A protein surface that mixes oily side chains, charged groups and exposed backbone poses a chemical problem: a binder must cover the nonpolar parts without stranding polar groups away from water. The site here, on a bacterial NADH:ubiquinone oxidoreductase 30kDa subunit domain-containing protein, spreads that mixture across strands, loops and a helical stretch.

The target sequence is: MAKKTVVKKPEELLQEACELLKMWTVSENAPEENRLDIVINGNELKECVRALVAAKWGYLAAISTLDHPEYSIVESSNEKAVVPDRGSVEVLYHFCNGAAITTLRVTLPYENNKVESICDIIPSATLYEREAMELMGIEFVGTPNVDHLLLPDGWPANTYPLRKAFTGLEKKEEK

The starting design is a 73-residue minibinder with two helices joined by a loop: GERERAREAVARIYREQLEPYSEIFESLFAQLPKTGGDDDEPPAPELLPLLVRLLPFMAIKLLLAVAAERRHQ

Every structure and outcome here is a computational prediction, untested by experiment. Each variant makes substitutions in the working design, meaning the best binder so far, and is compared with it.

What happens with A9E, which puts a charged side chain where an alanine of the binder's first helix rests against the target's I101?

Result: The variant ranks lower and is set aside. It has no reliably modelled pose, so its contacts cannot be read, but glutamate is probably too large or too polar for this nonpolar spot.

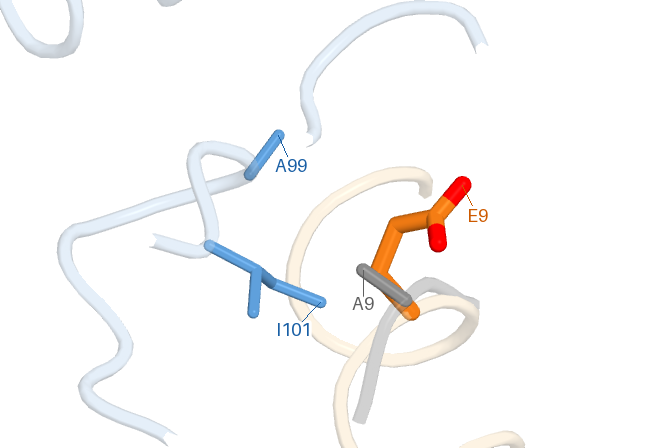
A9E is shown beside target A99 and I101, with the old side chain gray, the new one orange and target residues blue. Each close-up shows one of several predicted models, with close polar atoms joined by dashes; the text follows the consensus of the predictions, so the two can differ.

One turn along, binder I13 lies against the target's H94 and I101. How does I13N, similar in size but polar, compare?

Result: Computed binding goes down sharply, and I13 stays. The binder cannot be placed with confidence. A likely reason is that burying an amide costs its hydrogen bonds to water, a price isoleucine does not pay.

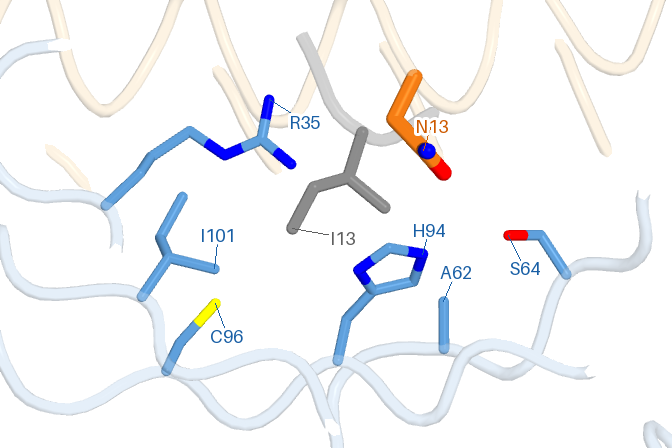
I13N is shown with target R35, A62, S64, H94, C96 and I101.

Binder R5 only grazes the target's N34 and A99. What does shortening it with R5A do?

Result: This variant ranks higher and becomes the working design. The alanine merely brushes target A99, so no new contact explains the gain. It may help to replace a flexible, little-used side chain with one that favors a helix.

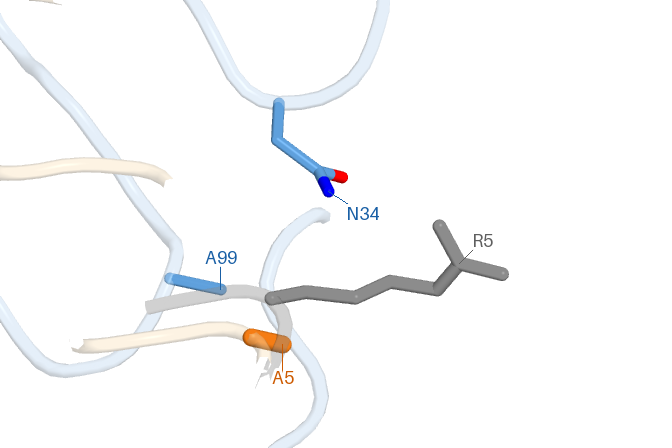
R5A appears beside target N34 and A99.

Binder E16 forms a salt bridge with target R35 but also sits near the like charge of target E32. Which way does the charge reversal E16K tip the balance?

Result: Computed binding goes down, so E16 is kept. The lysine finds no lasting partner, suggesting that the attraction to target R35 outweighs any repulsion from target E32.

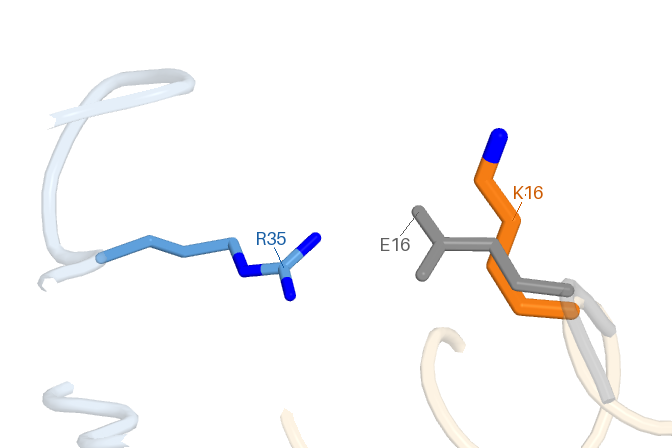
E16K is shown with target R35.

In the first helix, I24 touches the target's P161 and L162, while S27 has no stable contact. What follows from making I24L and S27L together?

Result: The pair ranks higher, and both are carried forward. Binder L24 keeps the old partners and adds target F166, while binder L27 meets target F166 and T167. Broader nonpolar coverage of this loop plausibly helps, though the variant does not separate the two contributions.

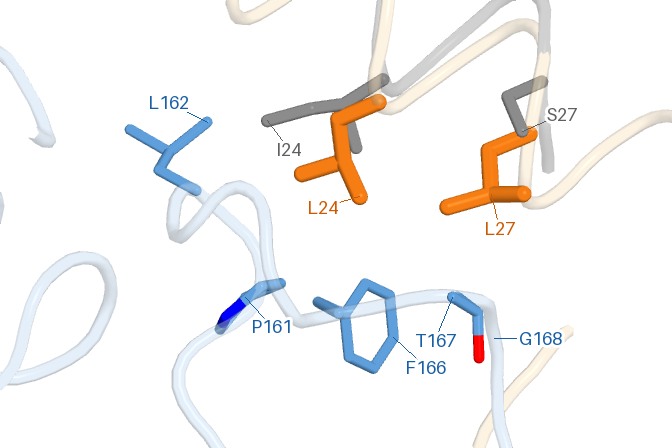
I24L and S27L are shown with target P161, L162, F166, T167 and G168.

Binder E2 touches target V7 in the working design, and P49, in the second helix, touches target P152. How do E2P and P49T fare together?

Result: The ranking is essentially unchanged, and neither is adopted. The new proline has no steady contact, while the threonine still meets target P152. Both positions seem tolerant, unless opposing effects cancel.

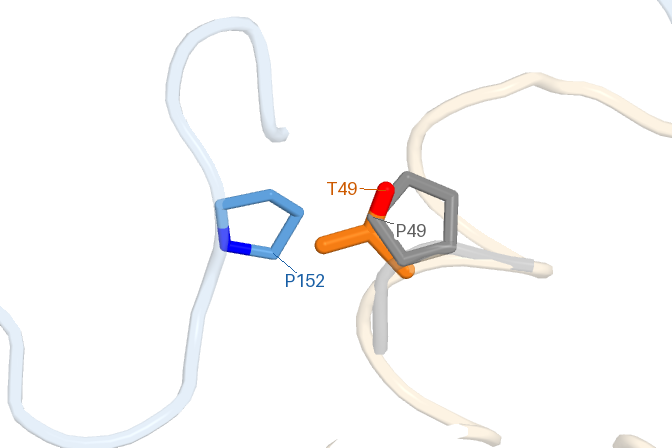
P49T appears beside target P152.

Near the end of the second helix, A68 makes no lasting contact with the target. What comes of A68E?

Result: Computed binding goes up, and E68 joins the working design. It lies against target Y59, and binder K61 gains a contact with target Y128. Either the longer reach or the negative charge could be responsible.

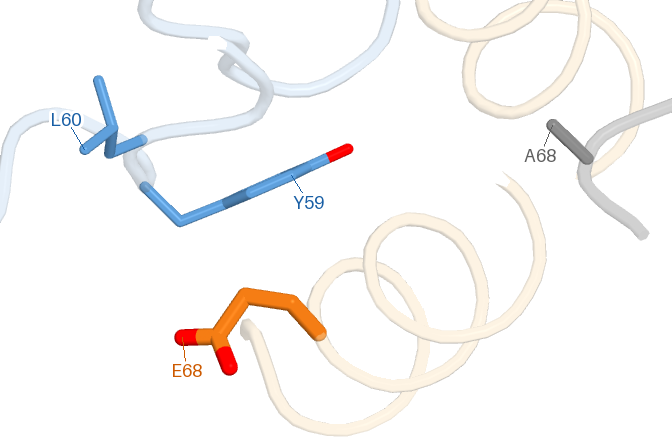
A68E is shown with target Y59 and L60, with the old binder laid onto the new pose.

P43 sits in the binder's connecting loop without a regular target partner. What is the effect of P43I?

Result: The variant ranks about level, so the working design stands. The isoleucine just skims target K171, and binder E46 loses its contact with target L169. There appears to be little here for a nonpolar side chain to cover.

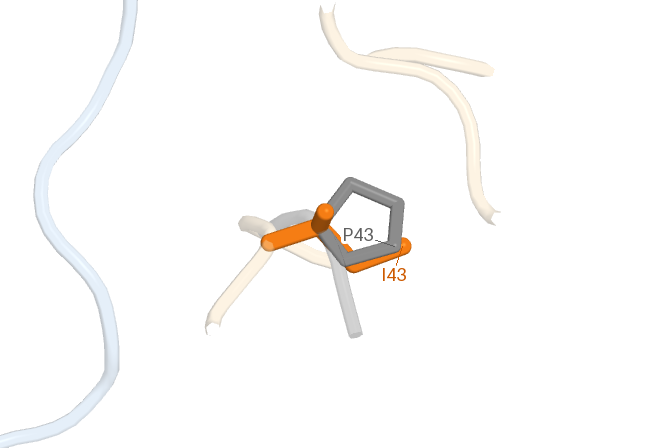
P43I is shown with no target residue close enough to be drawn.

Binder I13 rests on target H94 and I101, while binder K61 touches target Y128 and forms a salt bridge with target E131. What happens with I13M and K61P combined?

Result: The variant ranks far lower and is dropped, with no dependable pose to inspect. Proline removes the charge and probably disrupts the second helix, but methionine may also fit poorly, so the blame cannot be assigned.

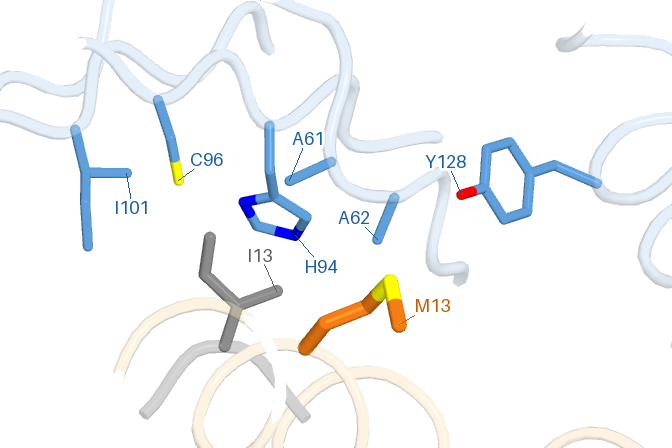
I13M is shown with target A61, A62, H94, C96, I101 and Y128, with the variant laid onto the earlier design's pose.

Binder L27 lies against the target's F166 and T167. How does this position respond to the charge of L27E?

Result: Computed binding holds about steady, and L27 remains. Glutamate touches the same residues, perhaps through the carbon stem of its side chain. The earlier gain from I24L and S27L therefore seems not to require leucine specifically at position 27.

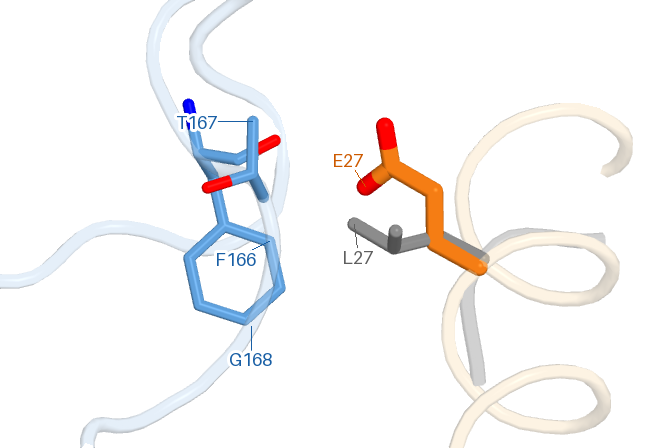
L27E appears with target F166, T167 and G168.

Binder E68 leans on target Y59. What does E68T, with its shorter, uncharged and branched side chain, do?

Result: It ranks lower and is not kept. Threonine has no stable target contact, and the first helix adjusts. Binder Q17 trades packing on target S64 for hydrogen bonds to it and to the I63 backbone, and binder Y21 gains packing on target E131. Binder Y14 loses its contact with target A62, and binder Q31 its bond to the target's T167 backbone. Lost reach, lost charge or threonine's weaker helix preference could each contribute.

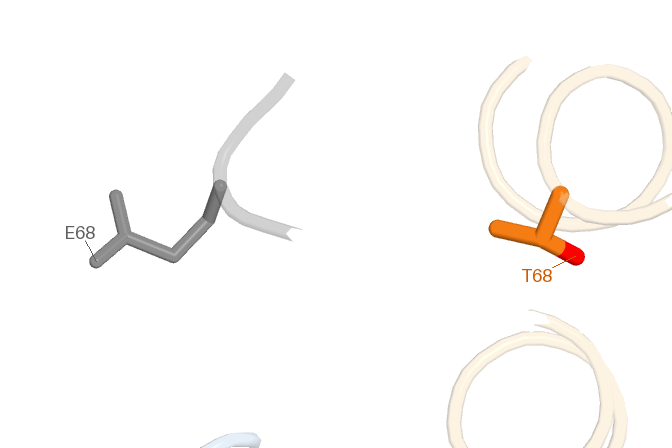
E68T is shown with the old binder laid onto the new pose and no target residue near enough to draw.

What about E68D, which also shortens the side chain touching target Y59 but retains its charge?

Result: The ranking barely moves, and E68 stays. Aspartate also lacks a steady contact, and binder Q17 and Q31 change as they do with threonine. Binder L28 gains target F166, while binder E46 loses target L169. Since aspartate matches glutamate, and alanine and threonine fall short, negative charge is a better explanation than packing on target Y59.

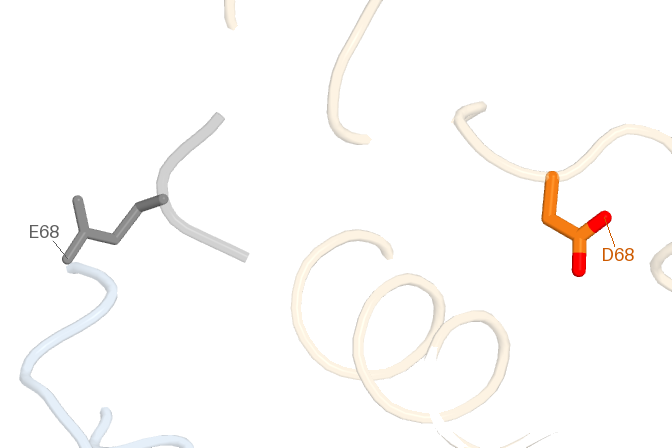
E68D is shown with the old binder laid onto the new pose, again with no target residue in drawing range.

Binder P20, within the first helix, only brushes target L162, and loop residue P43 has no steady partner. How do P20I and P43I perform together?

Result: Computed binding goes up, and both enter the working design. Binder I20 now rests on target L66, while binder I43 makes no lasting contact. Binder Y14 gains packing on target A61, and binder Q17 switches to hydrogen bonds with target S64 and the I63 backbone, although binder Q31 loses its backbone bond. Because P43I alone makes little difference, P20I probably drives the gain, adding a nonpolar contact and restoring a backbone NH to the helix.

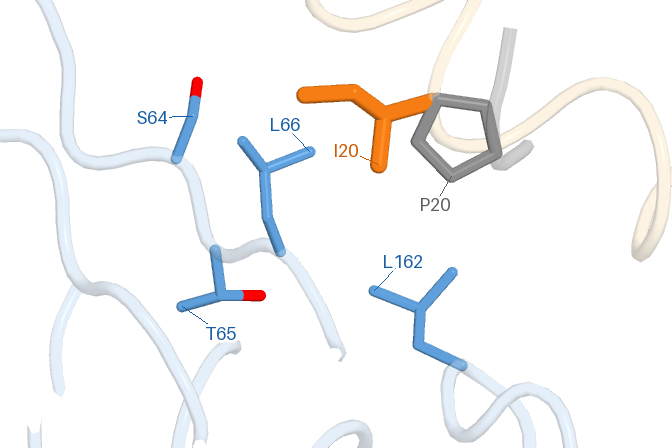
P20I is shown with target S64, T65, L66 and L162.

Binder Y21 hydrogen-bonds to target E131 and lies against target L135 and L162. What does the smaller ring of Y21H bring?

Result: The two designs rank about equally, and Y21 is retained. Histidine keeps the hydrogen bond and the contact with target L162 but loses L135, while binder H72 gains a bond to the target's G58 backbone. A ring that can donate a hydrogen bond may be enough here.

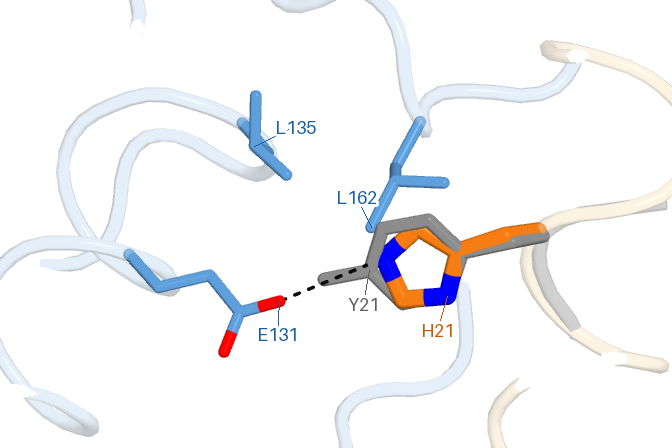
Y21H appears with target E131, L135 and L162.

Binder V10 lightly touches target Y59 and C96, and binder Q17 bonds to target S64 and the I63 backbone. What happens when both become aromatic through V10F and Q17W?

Result: Computed binding goes down steeply, and the pair is discarded. The phenylalanine only grazes target A61, and the tryptophan bonds to target E131 instead of the strand. Binder Y14 loses its hold on target A61 and A62. New contacts from binder L64, E68 and H72 do not compensate. The added bulk may push the first helix off the strand, though neither substitution is tested alone.

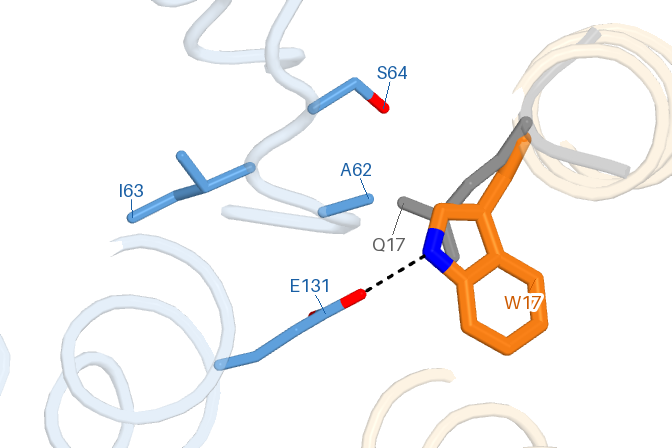
Q17W is shown with target A62, I63, S64 and E131.

Binder E46 lies against target P152, G154, W155 and L169, while binder K61 touches target Y128 and pairs with target E131. What does removing both charges with E46L and K61Q do?

Result: The variant ranks lower, leaving the working design as it is. Leucine keeps the same partners, whereas glutamine retains only target Y128. Binder Q17 also swaps the target's I63 backbone for E131. The lost salt bridge is a plausible cause, but a cost from E46L cannot be excluded.

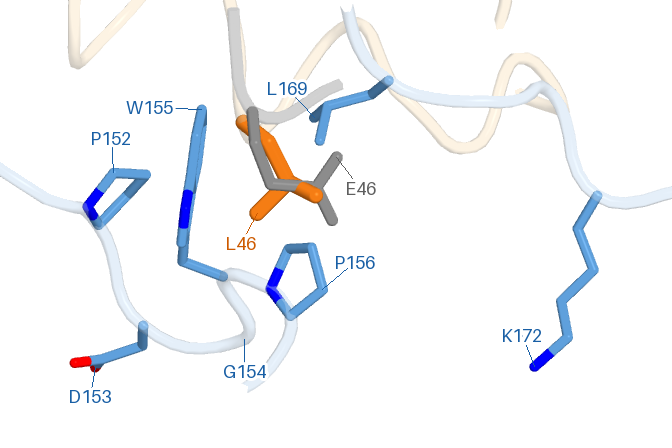
E46L is shown with target P152, D153, G154, W155, P156, L169 and K172.

Binder Y14 covers target A61 and A62 and bonds to the A61 backbone, while binder L50 nestles among target L150, L151, W155 and P161. How do Y14M and L50Y compare?

Result: Computed binding goes down, and neither is kept. Methionine loses the hydrogen bond and scarcely reaches the two alanines. The new tyrosine keeps leucine's partners and adds target P152, but binder E46 and L47 lose contacts nearby. A looser hold on the strand, crowding at the loop, or both could explain the drop.

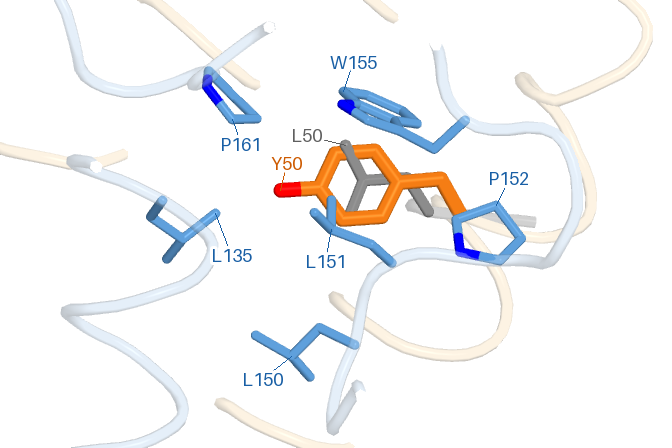
L50Y appears with target L135, L150, L151, P152, W155 and P161.

The best design overall carries R5A, P20I, I24L, S27L, P43I and A68E. It ranks far higher than the start, and its interface is predicted with confidence.

Its sequence is: GEREAAREAVARIYREQLEIYSELFELLFAQLPKTGGDDDEPIAPELLPLLVRLLPFMAIKLLLAVAEERRHQ

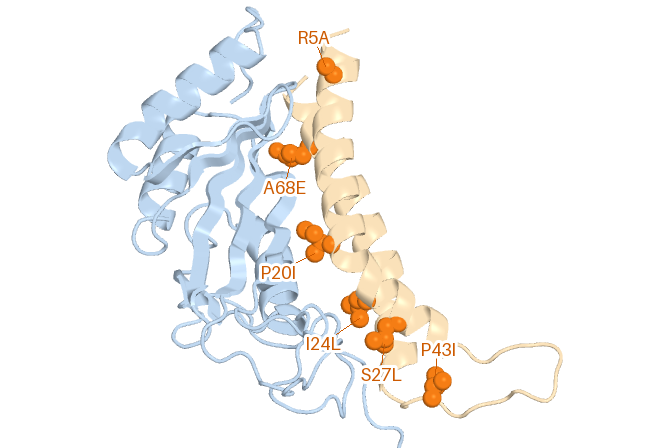
The whole final complex is shown with the target pale blue, the binder pale orange and the side chains that differ from the start as orange spheres.

Against this target, the predictions favor a first helix that fits closely along the strands. That means a small A9 and a nonpolar I13 against target I101, a nonpolar I20 against target L66, and Y14 and Q17 to hydrogen-bond with the strand backbone. Alanine is preferred to arginine at binder position 5. The target's loops are covered largely by nonpolar side chains, including binder L24 near target F166, binder L50 near target W155 and binder F57 near target L150. Binder position 27 accepts leucine or glutamate.

Among polar groups, the predictions favor binder E16 opposite target R35, an acidic residue at binder position 68, and binder K61 plus a hydrogen-bonding ring at position 21 facing target E131. They disfavor glutamate at binder position 9, asparagine at 13 and charge reversal at 16. On the less certain evidence of paired substitutions, they also argue against bulky aromatics at binder positions 10 and 17, proline or loss of charge at 61, and replacing Y14 while enlarging L50.